Engineer: The target is an mRNA interferase from Actinomycetes: MRRGEIHLADLGDPVGDEQALARPVLVLSAQPWLDSRPPVVAVVPITRTPGESPTHVEIEPGGSGLAATSYAKCEDLRAISPERLGRHFGIADDVVMTRIELITKRLLGLS

The starting nanobody, numbered sequentially, is: QVQLQESGGGLVQAGGSLRLSCAASGNTFSTDVYGWYRQAPGKEREFVAAINFLRRTKYADSVKGRFTISRDNAKNTVYLQMNSLKPEDTAVYYCASIGDDYWGQGTQVTVSS

Modelled complex:
């Protein structure tokens, strides 16, 4: 598992009749932590619904493996068991990762 | 790159049962989410049931208690057991890979009174 990978995740809170029992998430935990067989990993949920929040980061299709323009909701950062991760879609690019890191630092009051 | 093939449809009398199968090709079956949808003539396609890679399930209210979705990861197959069928269940039933937003060709289910 690599930092920046995008997976389906069972977050335990499905939405709508047409929605899957899972949501895409972006893996944000540091690589040394991911390599340690951790009990939890930090993830950022992804939605297809455009938001007005400055804490959302746009992710385009392509290397991400997402079917449509999507948005990482940095304010919804959470820790989940790796067992809740399913299908691997792809990986976010460096620009997306830099934006998520900057927003996450501000949300947590770091630097 | 997932291909889905539905089978098991047919004509059945009200109160009867059918078991639909959906064979998936590809190497991501055990980590993906699958569902069944249906479309009656002149209506929009509607959700029926879904099952995720942890075997958690969801059902439309109209089929709860009558339909059961299941999966066999060894056979790369998703099933829909349909009991207590009603004429209102008549539709083309589609299997879907929700992660890929991909659909099978559908199988016709016809429930006669």
């Amino acid at each position: 598992m690599r930092r920046g990978e995008i997976h389906l995740a069972d977050l335990g809170d499905p939405v709508g009749d047409e929605q899957a029992l899972a949501r895409p998430v972006l893996v944000l935990s540091a690589q040394p932590w991911l390599d340690s067989r951790p009990p939890v990993v930090a993830v950022v949920p992804i939605t297809r619904t455009p938001g007005e929040s400055p804490t959302h980061v746009e992710i385009e299709p392509g290397g991400s493996g997402l079917a449509a323009t999507s948005y990482a909701k940095c304010e919804d950062l959470r820790a989940i068991s790796p067992e809740r991760l399913g299908r691997h879609f792809g990986i976010a690019d460096d620009v997306v990762m830099t934006r998520i890191e900057l927003i996450t630092k501000r949300l947590l009051g770091l630097s | 790159q997932v291909q889905l093939q539905e089978s098991g449809g047919g004509l059945v009398q009200a109160g009867g049962s059918l078991r639909l199968s959906c064979a998936a090709s590809g190497n991501t079956f055990s980590t993906d989410v699958y569902g069944w949808y249906r479309q009656a003539p002149g209506k929009e396609r509607e959700f029926v049931a879904a099952i995720n890679f942890l075997r958690r399930t969801k059902y439309a209210d109209s089929v709860k208690g009558r339909f059961t979705i299941s999966r066999d990861n060894a056979k790369n197959t998703v099933y829909l057991q349909m009991n207590s069928l009603k004429p209102e269940d008549t539709a083309v039933y589609y299997c879907a890979s929700i992660g890929d937003d991909y659909w099978g060709q559908g199988t016709q289910v016809t429930v006669s009174s």

Analyst: However plausible they seem, all structures and binding effects here are predicted, not measured.

Engineer: Could K58Y give the binder a tighter hold on the target?

Analyst: No, the predicted hold is far looser. K58, in CDR2, rests against target P14 and L21. With tyrosine, no reliable pose emerges, perhaps because the rigid ring fits poorly where a flexible chain lay.

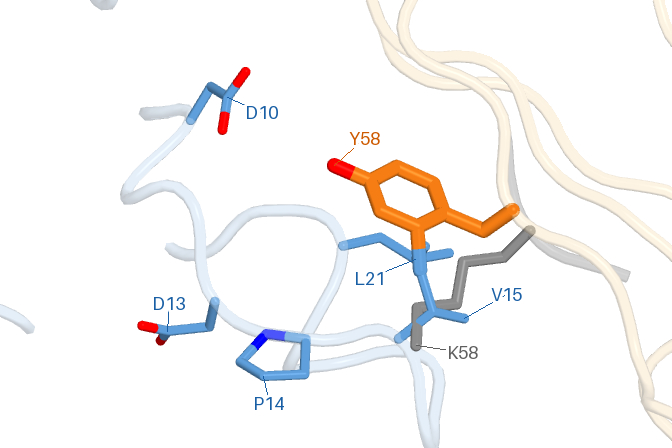
Binder K58Y near target P14 and L21, with the old side chain gray, the new one orange and target residues blue. The close-ups each come from a single predicted structure, whose polar contacts are dashed; only those that persist from model to model count as bonds in the text.

Engineer: True or false: the F53S and G99Q variant binds less tightly than the running best.

Analyst: True, much less tightly in the prediction. F53, in CDR2, nestles against target L8, A9, R84, L85 and G86, while G99, in CDR3, grazes target L8, R87 and F89. The variant has no dependable pose. Losing the ring is a plausible cause, but the replacements aren't separated.

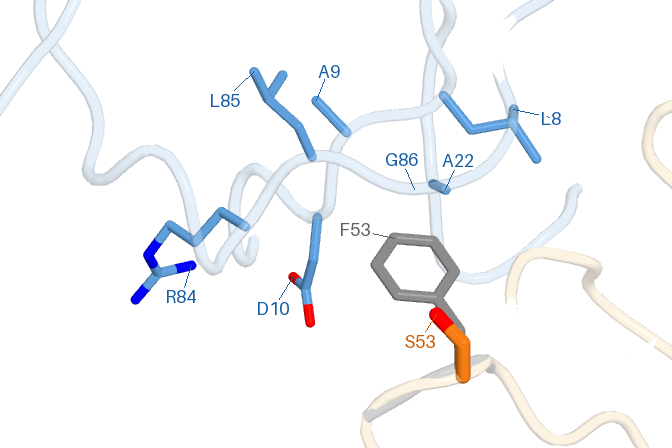
F53S, overlaid on the earlier pose, near target L8, A9 and R84 to G86.

Engineer: Can you tell me whether combining I51H, L54N and I98L improves or worsens binding?

Analyst: It worsens predicted binding. Binder L54 lies against target D10 and R84, binder I51 only brushes target L21, and binder I98 has no stable contact. The new pose is uncertain, so I can't single out a cause.

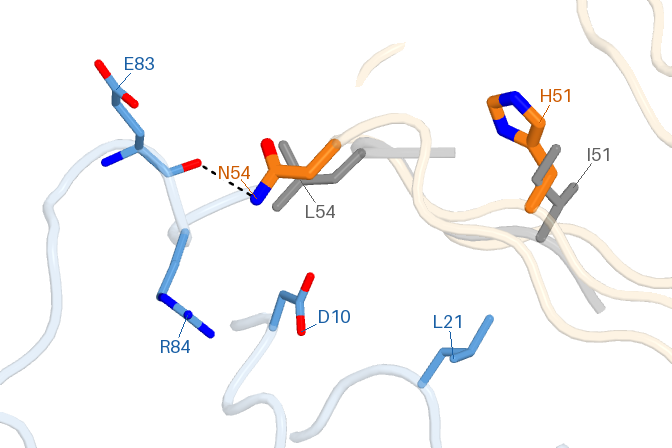
L54N and I51H near target D10, L21 and R84.

Engineer: Pick the right word for binding with I98G and D100R: stronger or weaker?

Analyst: Stronger, as modelled. In CDR3, D100 formed a salt bridge with target R87; arginine pairs with target E18 instead. Binder D101 gains a bridge to target R48, and G98 skims target R87. Glycine may help the loop rearrange, though neither replacement earns the credit alone. Both carry forward.

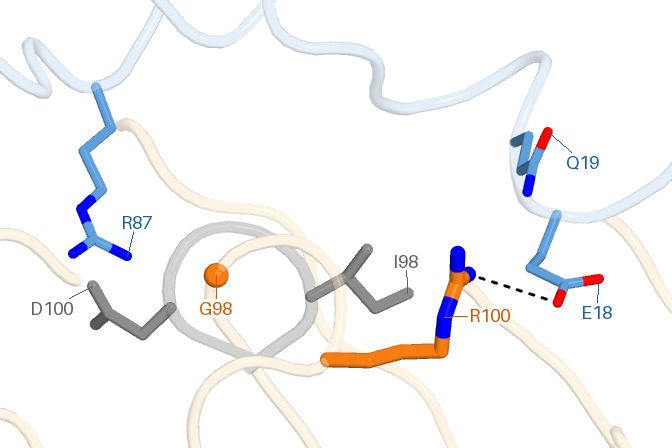
D100R and I98G near target E18, Q19 and R87, with the old binder overlaid on the new pose.

Engineer: Could V33Q tighten the hold?

Analyst: Yes, a tighter hold is predicted. V33, in CDR1, touched target A22. Glutamine keeps that contact, reaches target L21 and hydrogen-bonds to the A22 backbone, something valine's side chain cannot do. That probably outweighs binder N52 losing target L21 and binder F47 losing target E18. Q33 joins the running best.

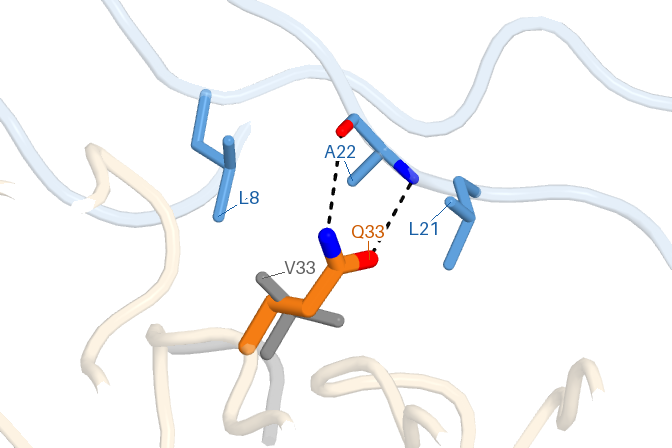
V33Q beside target L8, L21 and A22.

Engineer: True or false: adding G98I, G99A and R100D makes it bind less tightly.

Analyst: False; predicted binding is roughly equal. Binder position 100 leaves the like-charged target R48 to bridge target R87, while binder D101 switches the opposite way. A99 keeps glycine's backbone hydrogen bond to target R48 and adds contact with target F89; I98 hardly touches anything. The exchanges seem to balance, and the running best stands.

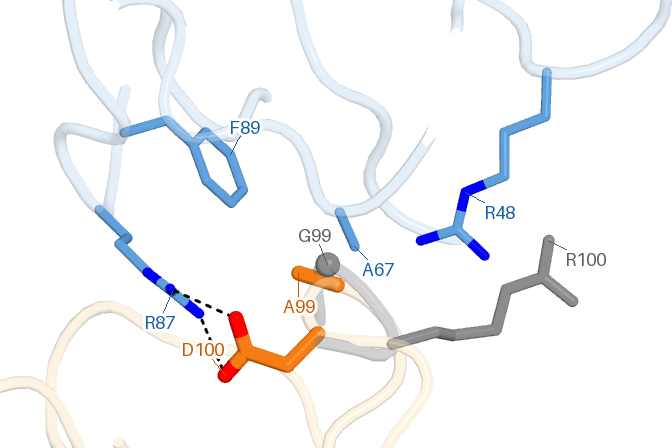
G99A and R100D near target R48, R87 and F89.

Engineer: Does F53K improve or worsen binding?

Analyst: It worsens it sharply in the prediction, leaving no trustworthy pose. Lysine puts a positive charge where the ring met target L8 and L85, next to the positive R84. That largely nonpolar patch seems to need the ring.

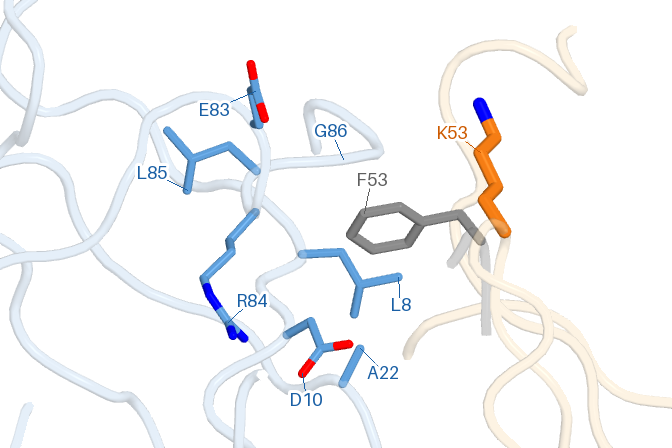
F53K, overlaid on the earlier pose, near target L8, R84 and L85.

Engineer: With T28S, Y34F and G99L, is binding stronger or weaker?

Analyst: Stronger, by prediction. Binder position 99 trades its backbone hydrogen bond to target R48 for leucine contacts with target L8, P24 and F89, a good hydrophobic match. S28 newly meets target R87, while binder position 34 has no steady contact either way. Leucine is the likeliest contributor, but isn't isolated. All three are kept.

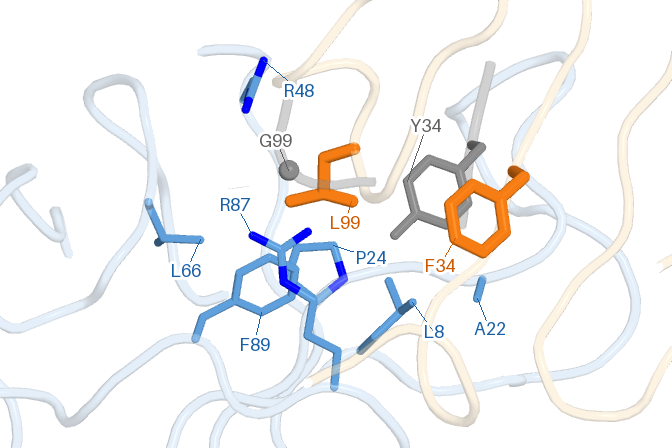
G99L and Y34F, with target L8, P24, R48 and F89.

Engineer: Could K58S give a tighter hold?

Analyst: No, the computed hold stays similar, so lysine remains. Serine gives up contact with target L21 but hydrogen-bonds to the backbone of target D17 and A20. This suggests tyrosine's earlier problem was bulk rather than lost charge.

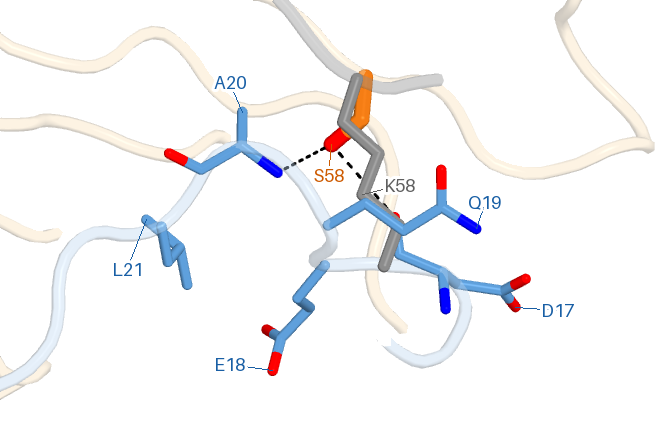
K58S beside target residues D17 to L21.

Engineer: True or false: the D32Q variant binds less tightly than the running best.

Analyst: True, and the predicted loss is large. D32, in CDR1, forms a salt bridge with target R87. Glutamine still leans on that arginine but is uncharged, so contact alone appears insufficient. Binder R100 also loses a bridge to target D17.

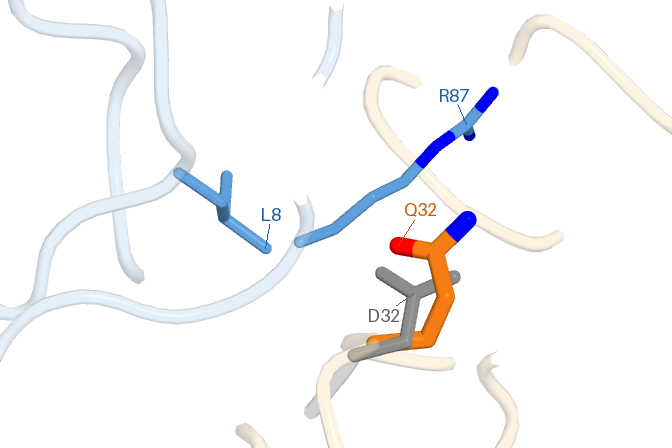
D32Q near target L8 and R87.

Engineer: Can you tell me whether D101S improves or worsens binding?

Analyst: It greatly worsens modelled binding. In the running best, D101 also bridges to target R87. Serine merely brushes target A67, and binder Q33 loses its packing against target L8 and A22. CDR3 apparently benefits from an acid here.

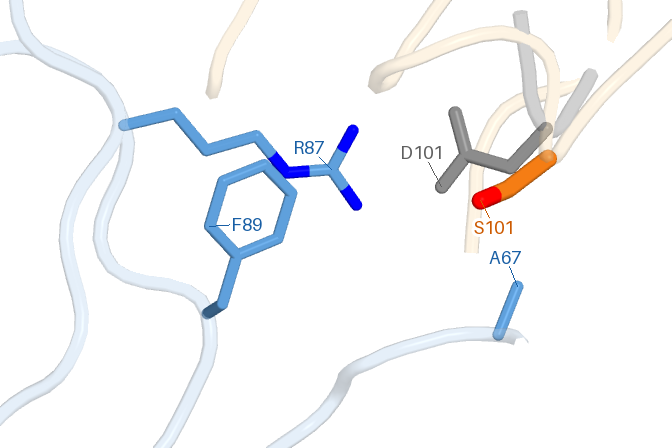
D101S near target A67, R87 and F89.

Engineer: Pick the word for F53L with L99I: stronger or weaker?

Analyst: Far weaker, as predicted. The pose shifts, and neither new residue holds a steady contact, where F53 and L99 covered the hydrophobic surface around target L8. Staying nonpolar seems insufficient, though the blame can't be divided.

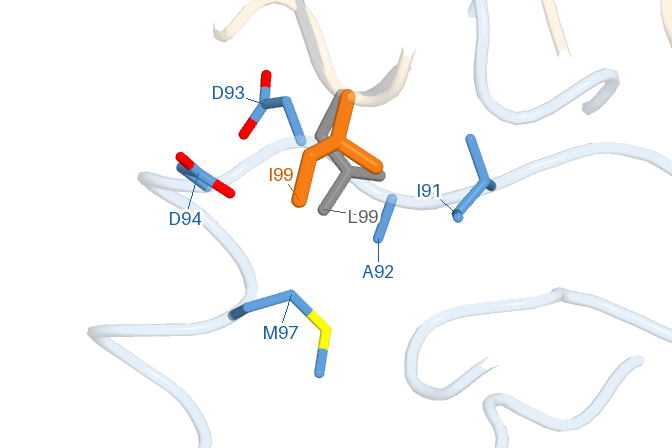
L99I with target I91 to D94 and M97, the old binder overlaid on the new pose.

Engineer: Could S28A with F53L tighten the hold?

Analyst: No, a much looser hold is expected. Leucine only skims the patch phenylalanine covered, and A28 has only slight contact with target R87, which serine rested on. Both variants containing F53L fare badly, which points toward the missing ring without isolating it.

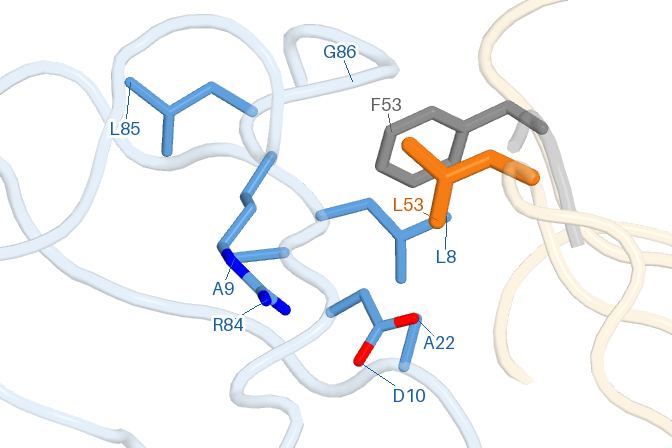
F53L near target L8, A9 and R84 to G86.

Engineer: True or false: D32A binds less tightly than the running best.

Analyst: True, far less tightly in the model. Alanine loses both the salt bridge and the packing with target R87, and just grazes target L8. Together with glutamine, this suggests the negative charge is what matters.

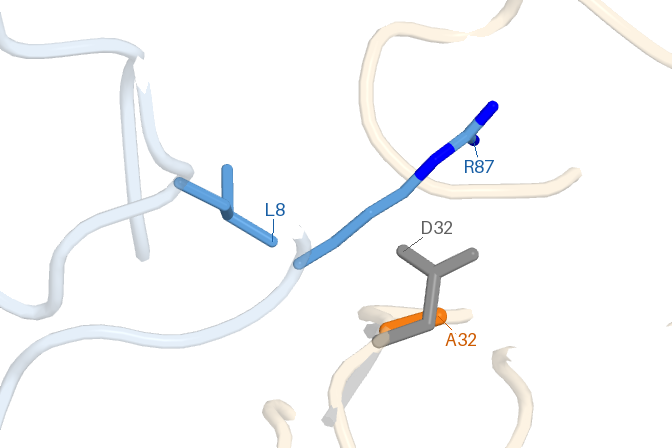
D32A near target L8 and R87.

Engineer: Does N52I improve or worsen binding?

Analyst: It worsens predicted binding considerably. N52, in CDR2, hydrogen-bonds to target D10 and touches target L21. Isoleucine touches both but cannot make that bond, probably leaving the carboxylate against a greasy surface. Binder R56 also stops packing against target D10.

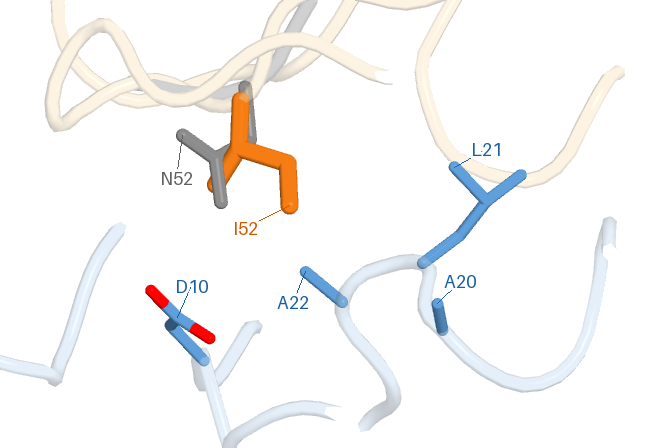
N52I near target D10 and L21.

Engineer: And R56I: stronger or weaker?

Analyst: Weaker, according to the prediction. R56, in CDR2, bridges to target D10 and lies against target G12. Isoleucine makes only glancing contact with target D10 and L21. Losing the bridge seems to outweigh any relief of repulsion from nearby target R84.

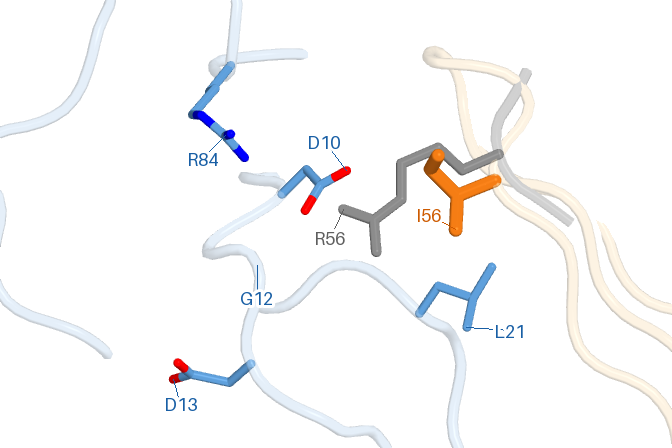
R56I near target D10, G12, L21 and R84.

Engineer: Could Y102E give the binder a tighter hold?

Analyst: Yes, the modelled hold is tighter. Y102, in CDR3, scarcely reached target R87, whereas glutamate forms a salt bridge with it. Binder D101 switches to target R48, and binder R100 hydrogen-bonds to target Q19. The extra acid likely lets CDR3 engage both arginines at once. E102 carries forward.

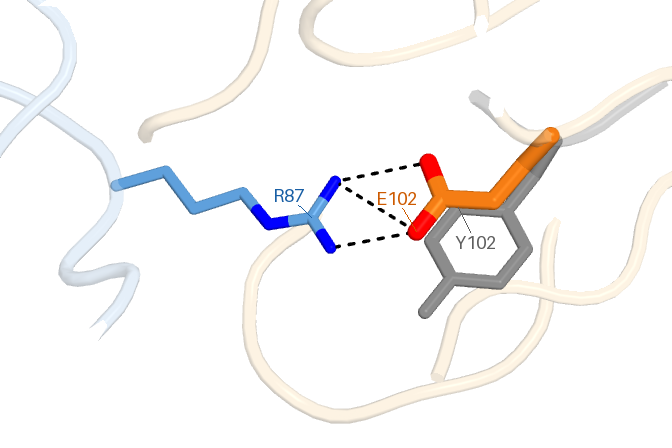
Y102E beside target R87.

Engineer: True or false: the F53H variant binds less tightly than the running best.

Analyst: True, much less tightly by prediction, with no credible pose. Histidine is aromatic, but smaller and more polar than phenylalanine. As with serine, lysine and leucine, it presumably fails to supply the broad nonpolar face that suits target L8, A9 and R84 to G86.

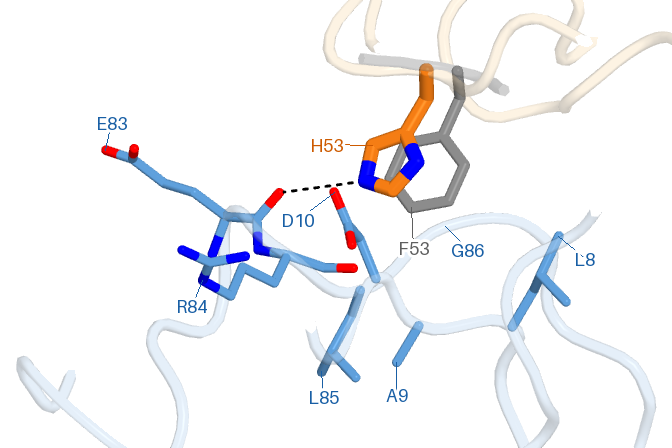
F53H near target L8, A9 and R84 to G86.

Engineer: Which design is best overall?

Analyst: The one carrying T28S, V33Q, Y34F, I98G, G99L, D100R and Y102E. It has a confidently modelled interface and is predicted to bind far better than the start: QVQLQESGGGLVQAGGSLRLSCAASGNSFSTDQFGWYRQAPGKEREFVAAINFLRRTKYADSVKGRFTISRDNAKNTVYLQMNSLKPEDTAVYYCASGLRDEWGQGTQVTVSS

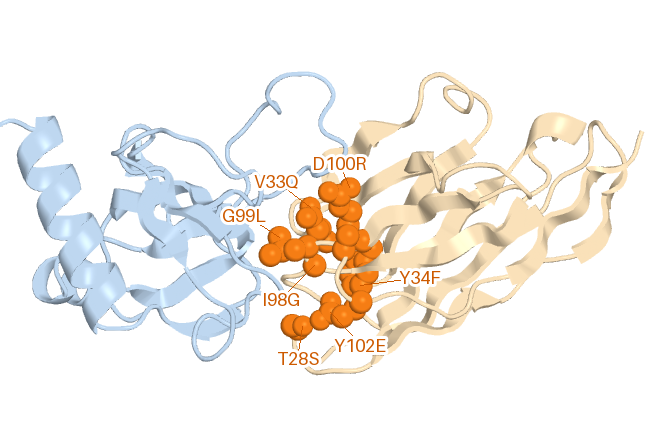
The final complex, target pale blue and binder pale orange, with side chains that differ from the start as orange spheres.

Engineer: What does this target want from a binder?

Analyst: The predictions favor phenylalanine at binder position 53, against target L8, A9 and R84 to G86, with leucine at 99 plausibly helping beside target P24 and F89. They favor acids at binder positions 32 and 102 for target R87, and at 101 for target R48. Target D10 is best served by binder N52 as a hydrogen-bond donor and R56 as a positive partner, while binder Q33 reaches the target A22 backbone.

Binder position 58 accepts lysine or serine, and 100 can take either charge in a suitable loop. The predictions argue against tyrosine at 58, replacing F53, neutralizing D32 or D101, and swapping the polar partners of target D10 for hydrophobic side chains.